Researcher: The target is an integrase from a Hyphomicrobiales bacterium, possibly a single domain: MTKGEAEKAIRQLCHQWRRAEGYSHTPVTDLNFSAFYDWLARNHGAKLEFKTTSDVRYNVQTWFDREFRRP

The starting nanobody is: QVQLVESGGGLVQSGDSLRLSCTASGRISDFLIVGWYRQAPGKRRELVADISDGGITVYADSVKGRFTISRDNTKDTVYLQMNSLKPEDTAVYYCNALDLETLEEYWGKGTQVTVSS

Here is the predicted structure of the unmutated complex.
């Protein structure tokens, strides 16, 4: 899949993950990226199969941080 | 801006099936995650299942293999097929929508599901 398609899916999955794991009332500063990444790899690993000039995990961390650090 | 209308709740026996429906109306975006929460007496409201606009589904561990969420975008309707119901599934089930563009959350009024042994 393209990087853009993966970004859209992973943005949605950030919120689905938080809701499914019971973190809806957890402050965003306490949300654990490594926990999200491991969950994503286990349950939706196809979303990590995109072309990028940088590290896949780094891109996913960037999207995770943006989704949860909005003003 | 978004209204959610649930239907399909009721009283059933252990092992029975029910199908819940949730129809969305109003200003519906292309970035809406729709799903179901439930709240049993004395417990916190918990996610049961949701489905993204692109069809990505997520389930609570307690319902995997028994419940199926699906979406009909032509009718703006999300379904929850609940099979092999157990007394512990007894709760008020709420339709919920999260708009990923605005981060606004919308709730239905809830529908009671009661599973007797």
């Amino acid at each position: 899949m393209t990087k853009g398609e993966a970004e859209k899916a992973i943005r949605q999955l950030c919120h689905q993950w938080r809701r499914a794991e019971g973190y809806s009332h957890t402050p965003v500063t306490d949300l654990n990226f490594s926990a999200f990444y491991d969950w994503l790899a286990r349950n939706h690993g196809a979303k990590l199969e995109f072309k990028t000039t940088s590290d896949v995990r780094y891109n996913v961390q960037t999207w995770f941080d943006r989704e949860f650090r909005r003003p | 801006q978004v209204q959610l209308v649930e239907s399909g709740g009721g009283l059933v026996q252990s092992g029975d099936s029910l199908r819940l429906s949730c129809t969305a109306s109003g200003r519906i975006s292309d970035f809406l995650i729709v799903g179901w929460y439930r709240q049993a007496p004395g417990k916190r409201r918990e996610l049961v299942a949701d489905i993204s606009d692109g069809g990505i589904t997520v389930y609570a561990d307690s319902v995997k293999g028994r419940f199926t969420i699906s979406r009909d975008n032509t009718k703006d309707t999300v379904y929850l097929q609940m099979n092999s119901l157990k007394p512990e599934d007894t709760a008020v089930y709420y339709c919920n929508a999260l708009d990923l563009e605005t981060l606004e959350e919308y709730w239905g009024k809830g529908t009671q599901v009661t599973v007797s042994s």

Where do they meet?

Modeller: Mostly along the target's helices. The binder's CDR2 lies against target A9, Q12, L13, Q16 and W39, while CDR3 reaches target Q12 and H15. Binder Y37, L47, D50 and N96 surround target R19. Numbering is sequential along each chain, not an antibody scheme. Every structure, gain, loss and tie here is a computational estimate rather than a measurement.

Researcher: What does F31→L do in CDR1?

Modeller: Predicted binding is about unchanged, so the parent stays. Phenylalanine has no steady contact to lose, and leucine only grazes target Q12.

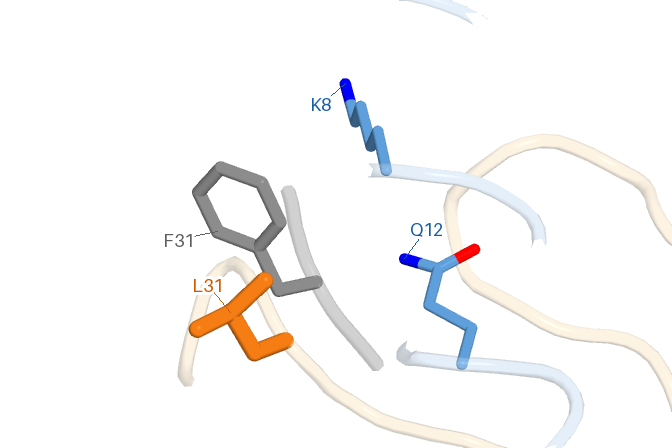
F31→L, with the old side chain gray, the new one orange, and target K8 and Q12 blue. Dashes in these pictures mark polar contacts in a single prediction; only those that persist from model to model count as bonds in the text.

Researcher: And D50→E in CDR2?

Modeller: It is predicted to diminish binding. Glutamate keeps the salt bridge to target R19 but loses the hydrogen bond to target Q16. Binder Y37 and L47 also lose contacts with that arginine, although binder E105 gains one. The extra length probably fits less well.

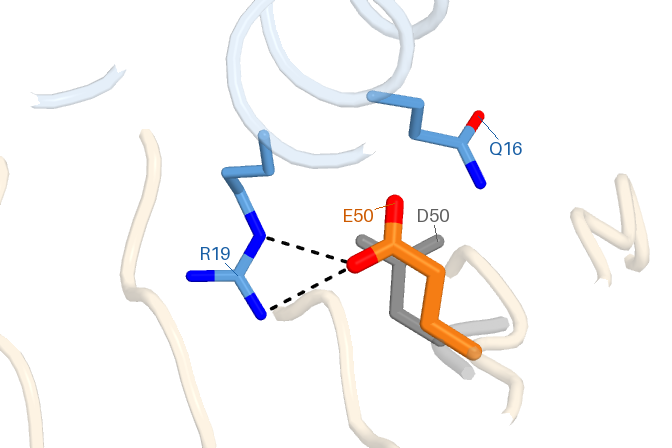
D50→E beside target Q16 and R19.

Researcher: What about I33→D + V58→I, in CDR1 and CDR2?

Modeller: This variant comes out far behind in the prediction, with no reliable placement on the target. Both original residues rest against target Q16, and the valine also meets target W39. Burying a charge or adding bulk could be responsible.

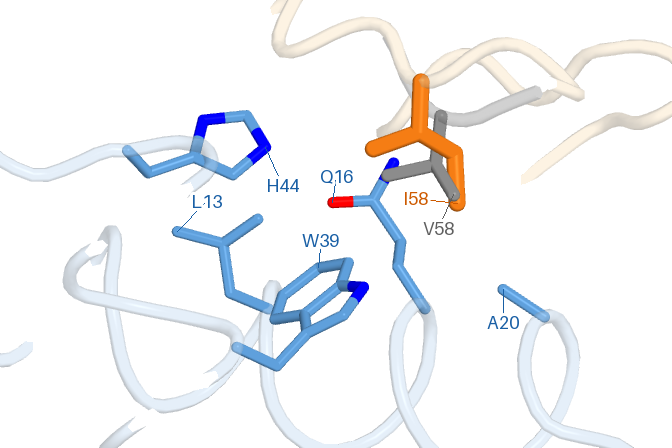
V58→I among target L13, Q16, A20, W39 and H44.

Researcher: How does S52→Q fare in CDR2?

Modeller: It is predicted to boost binding and becomes the parent. Serine hydrogen-bonds to target Q12. Glutamine keeps that bond and reaches target Q16 and the A9 backbone, while binder D53 gains a backbone bond to target Q12. That wider network may explain its advantage here.

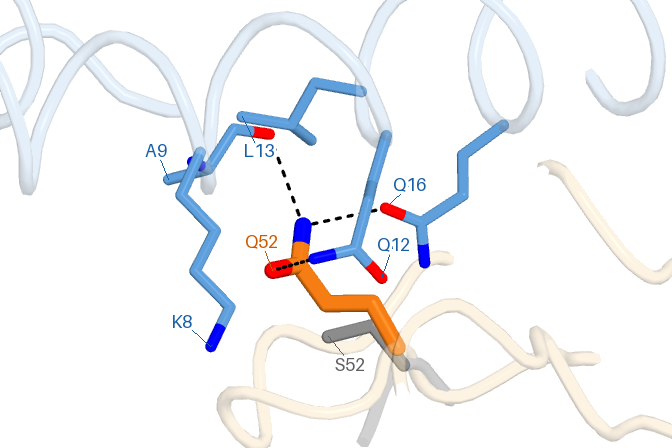
S52→Q near target A9, Q12 and Q16.

Researcher: And G54→I + L103→H, in CDR2 and CDR3?

Modeller: The pair makes a poorer predicted binder. Isoleucine only brushes target K8 and A9, and histidine gives up leucine's faint contact with target H15 and R69. Binder D53 also loses its backbone bond.

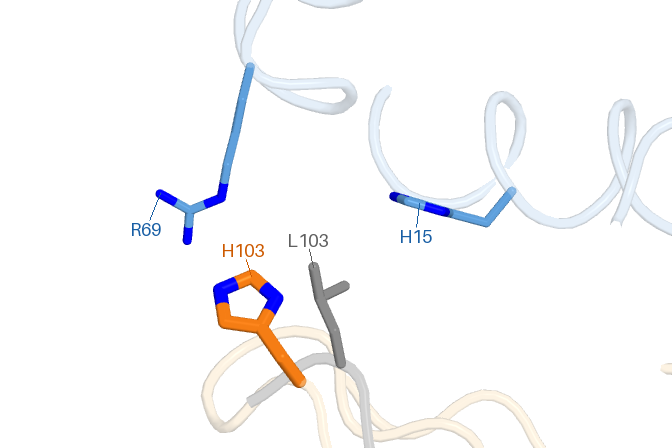
L103→H near target H15 and R69.

Researcher: What about G54→I alone?

Modeller: It also comes out behind in the prediction. Binder Q52 stops nestling against target Q16, and binder D53 trades its backbone bond to target Q12 for a side-chain one. Glycine may permit a loop shape that isoleucine resists.

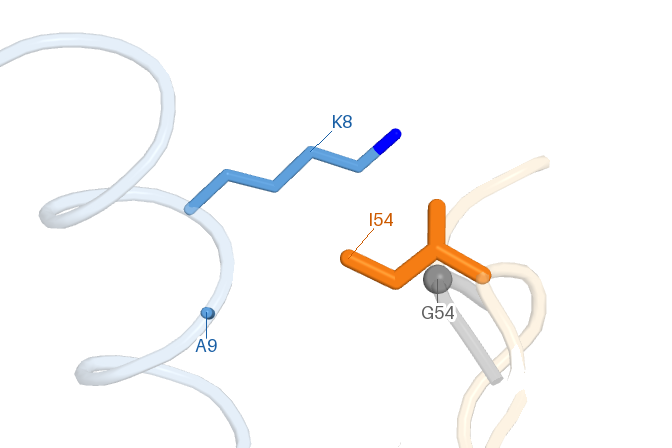
G54→I beside target K8 and A9.

Researcher: And next door, D53→N?

Modeller: It is predicted to diminish binding sharply. Aspartate forms a salt bridge with target K8 and a backbone bond to target Q12. Asparagine, similar in size but neutral, loses both, suggesting that the charge helps seat the loop.

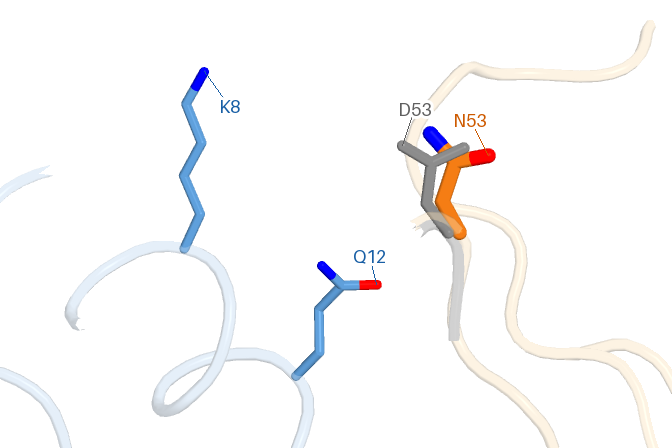
D53→N with target K8 and Q12.

Researcher: What happens with D50→L?

Modeller: It is a far poorer predicted binder, and its position on the target is uncertain. Leucine can neither pair with the charge of target R19 nor hydrogen-bond to target Q16, which probably explains the loss.

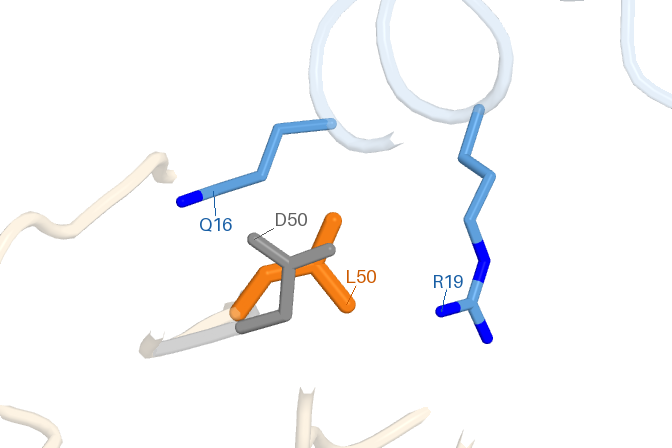
D50→L near target Q16 and R19.

Researcher: How about F31→L + L100→Q, in CDR1 and CDR3?

Modeller: Together they are predicted to diminish binding. In this parent, binder F31 leans on target R11, and binder L100 on target Q12 and H15. Neither replacement holds a steady contact. The earlier F31→L tie involves a different parent, so the blame remains unassigned.

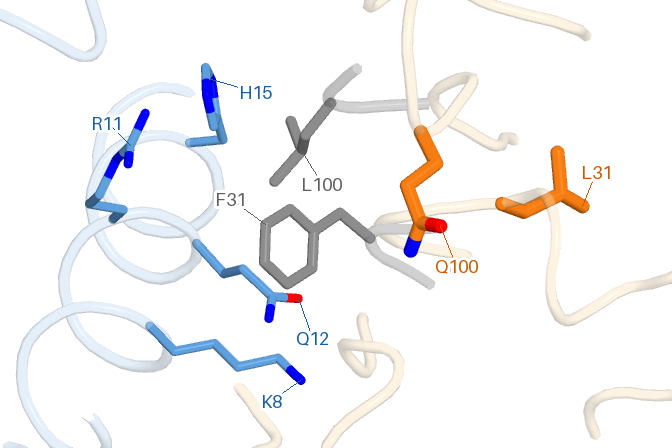
F31→L + L100→Q with target K8, R11, Q12 and H15.

Researcher: And V58→F in CDR2?

Modeller: It falls far behind in the prediction. Valine fits against target Q16 and W39, whereas the ring meets target A20, and binder Y37, D50 and I56 lose close contacts. The space seems too small for phenylalanine.

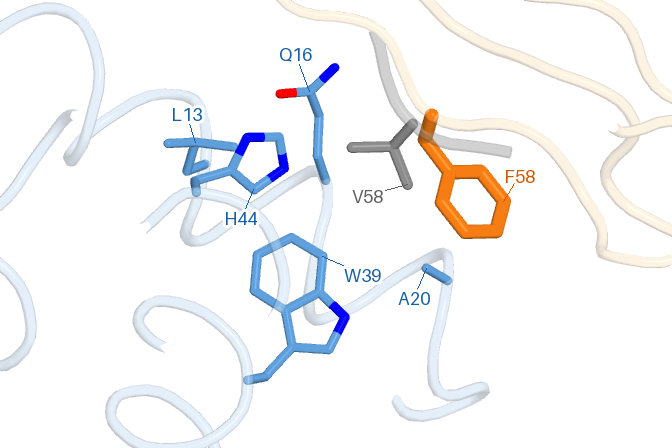
V58→F among target Q16, A20 and W39.

Researcher: What does Q52→G + D53→N do?

Modeller: It yields a poorer predicted binder. Glutamine's hydrogen bonds and the salt bridge to target K8 disappear. Binder L32 gains contacts with target Q12 and H15, apparently without making up the difference.

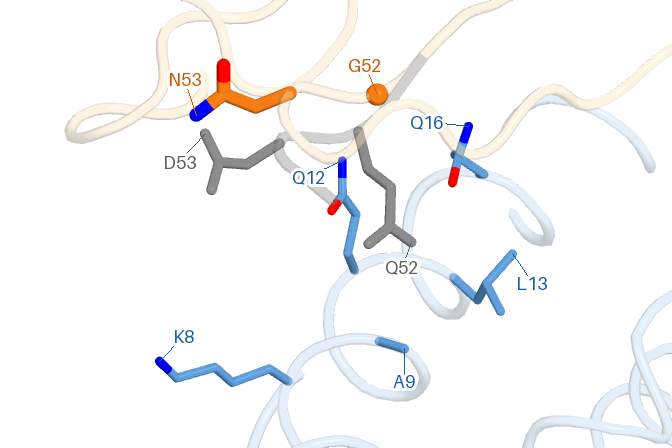
Q52→G + D53→N near target K8, A9, Q12 and Q16.

Researcher: What about L98→N in CDR3?

Modeller: It is predicted to diminish binding greatly, and no dependable arrangement emerges. Leucine lies against target H15 and R19, and a smaller, polar side chain probably covers them poorly.

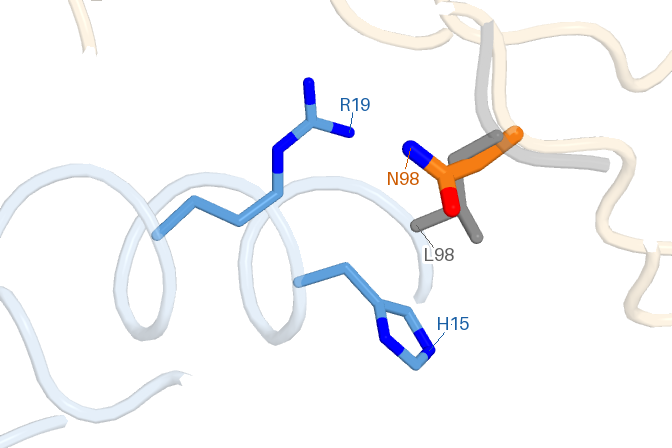
L98→N laid onto the parent's pose, with target H15 and R19.

Researcher: And L98→R?

Modeller: This too comes out far behind in the prediction, without a trustworthy placement. Target R19 might repel the added positive charge, but the two replacements together suggest a need for leucine's nonpolar surface.

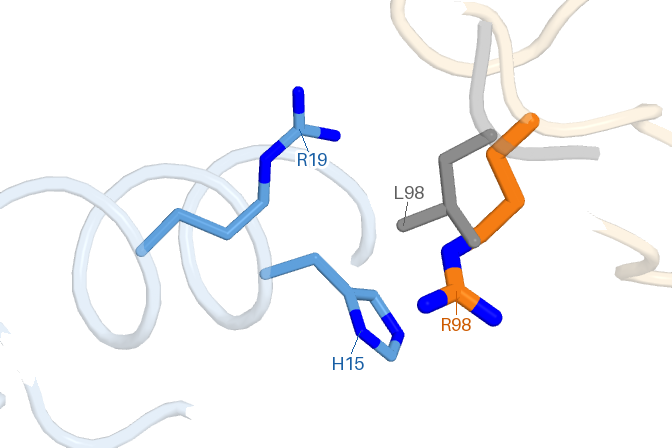
L98→R laid onto the parent's pose, beside target H15 and R19.

Researcher: How does Q52→G + L103→H fare?

Modeller: It comes out ahead in the prediction and becomes the parent. Glycine only skims target Q12 and Q16, and histidine has no stable contact. Target R19 gains a salt bridge from binder E105 but loses its hydrogen bond from binder Y37. These contacts don't clearly explain the gain, and neither change can take sole credit.

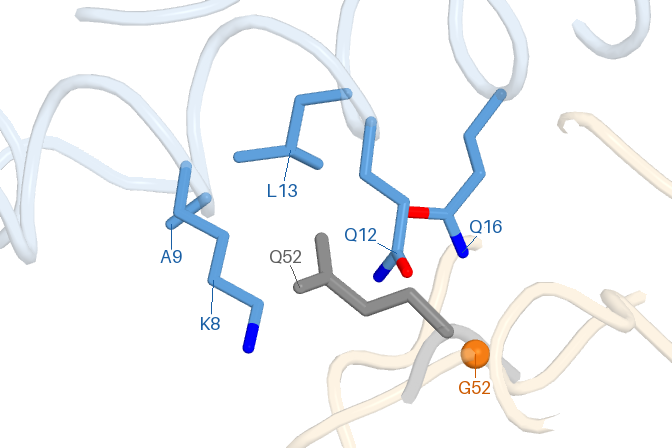
Q52→G near target A9, Q12 and Q16.

Researcher: And G55→D in CDR2?

Modeller: This is a better predicted binder, and the change is carried forward. Neither residue touches the target consistently, so the contacts offer no explanation.

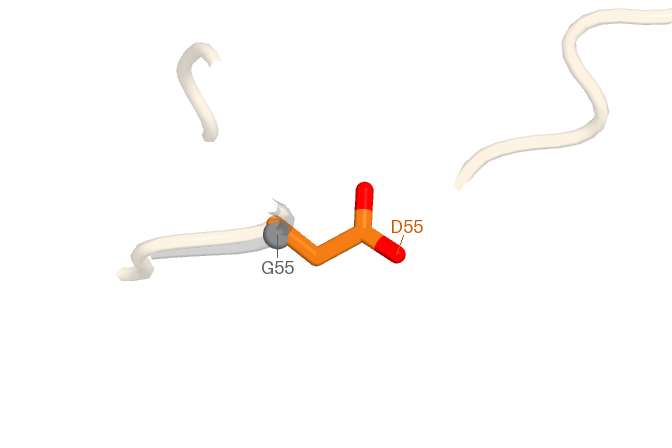
G55→D, with no target residue close enough to draw.

Researcher: What does G54→I do in this parent?

Modeller: It is again predicted to diminish binding. Unlike glycine, isoleucine sits against target K8, A9 and Q12, with a backbone bond to the last. However, binder T57 loses its backbone bond to target H44, and binder L98 leaves target R19. The local gain may cost a better fit elsewhere.

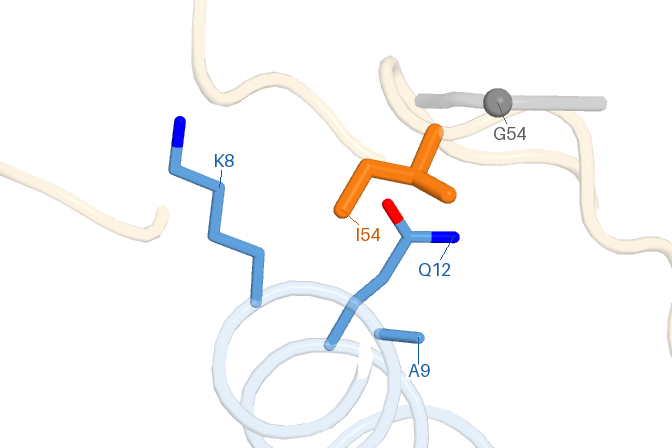
G54→I beside target K8, A9 and Q12.

Researcher: How about V58→Y?

Modeller: It makes a far poorer predicted binder. Like phenylalanine, tyrosine exchanges target Q16 and W39 for A20. Binder L47 and D50 lose close contacts, despite gains elsewhere. Excess bulk again seems likely.

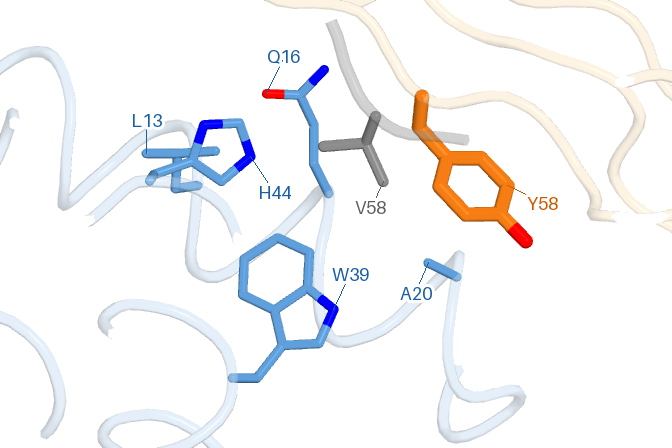
V58→Y among target Q16, A20 and W39.

Researcher: And G54→I + E105→D, in CDR2 and CDR3?

Modeller: The variant comes out behind in the prediction. Aspartate preserves the salt bridge to target R19. Isoleucine again meets target K8, A9 and Q12 while binder T57 loses its bond, so the shorter acid offers no rescue.

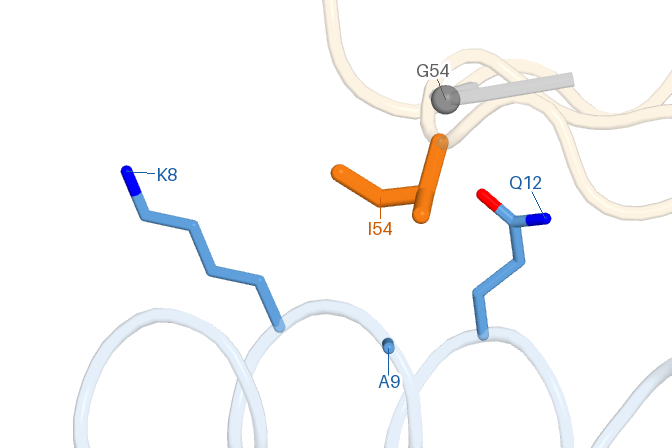
G54→I with target K8, A9 and Q12.

Researcher: What about G52→S, restoring the starting residue?

Modeller: It is predicted to diminish binding, so glycine stays. Serine settles against target Q12, but binder I33 loses contact there. Target R19 regains its hydrogen bond from binder Y37 and loses the salt bridge from binder E105. Glycine may let its neighbours sit more favorably.

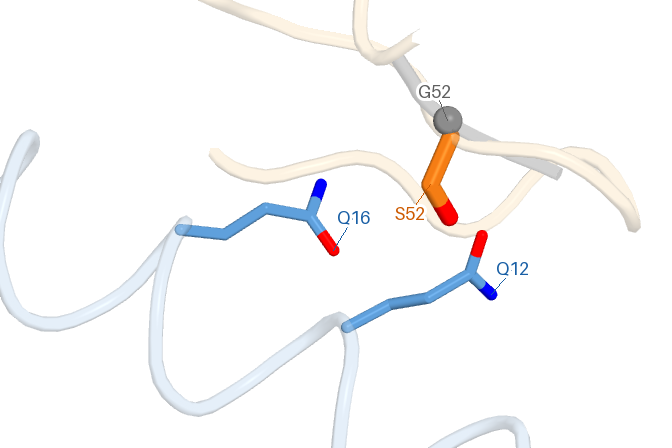
G52→S beside target Q12 and Q16.

Researcher: Which design is best overall?

Modeller: The one carrying S52→G + G55→D + L103→H. It is a far better predicted binder than the start, with a confidently modelled interface: QVQLVESGGGLVQSGDSLRLSCTASGRISDFLIVGWYRQAPGKRRELVADIGDGDITVYADSVKGRFTISRDNTKDTVYLQMNSLKPEDTAVYYCNALDLETHEEYWGKGTQVTVSS

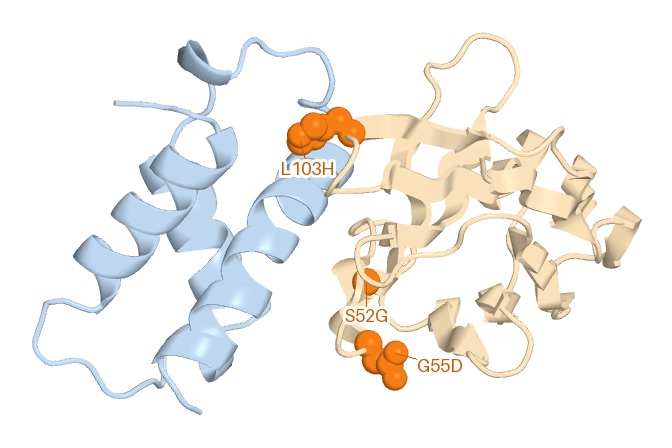
The final complex, with the target pale blue, the binder pale orange and side chains that differ from the start as orange spheres.

Researcher: What does this target want from a binder?

Modeller: The predictions favor surrounding target R19 with acids at binder 50 and 105, a hydrogen-bonding partner at 96, and the nonpolar surfaces of binder Y37, L47 and L98. At 50 they prefer aspartate, which also bonds to target Q16. Aliphatic binder residues I33, I56, V58 and L100 cover the helical face, with compact valine against target W39.

Within CDR2, they favor aspartate at 53 and 55 and glycine at 54. At 52, glutamine and glycine each beat serine in different backgrounds. They disfavor aromatic rings at 58, isoleucine at 54, polar or charged replacements at 98, and removing the charge at 50 or 53.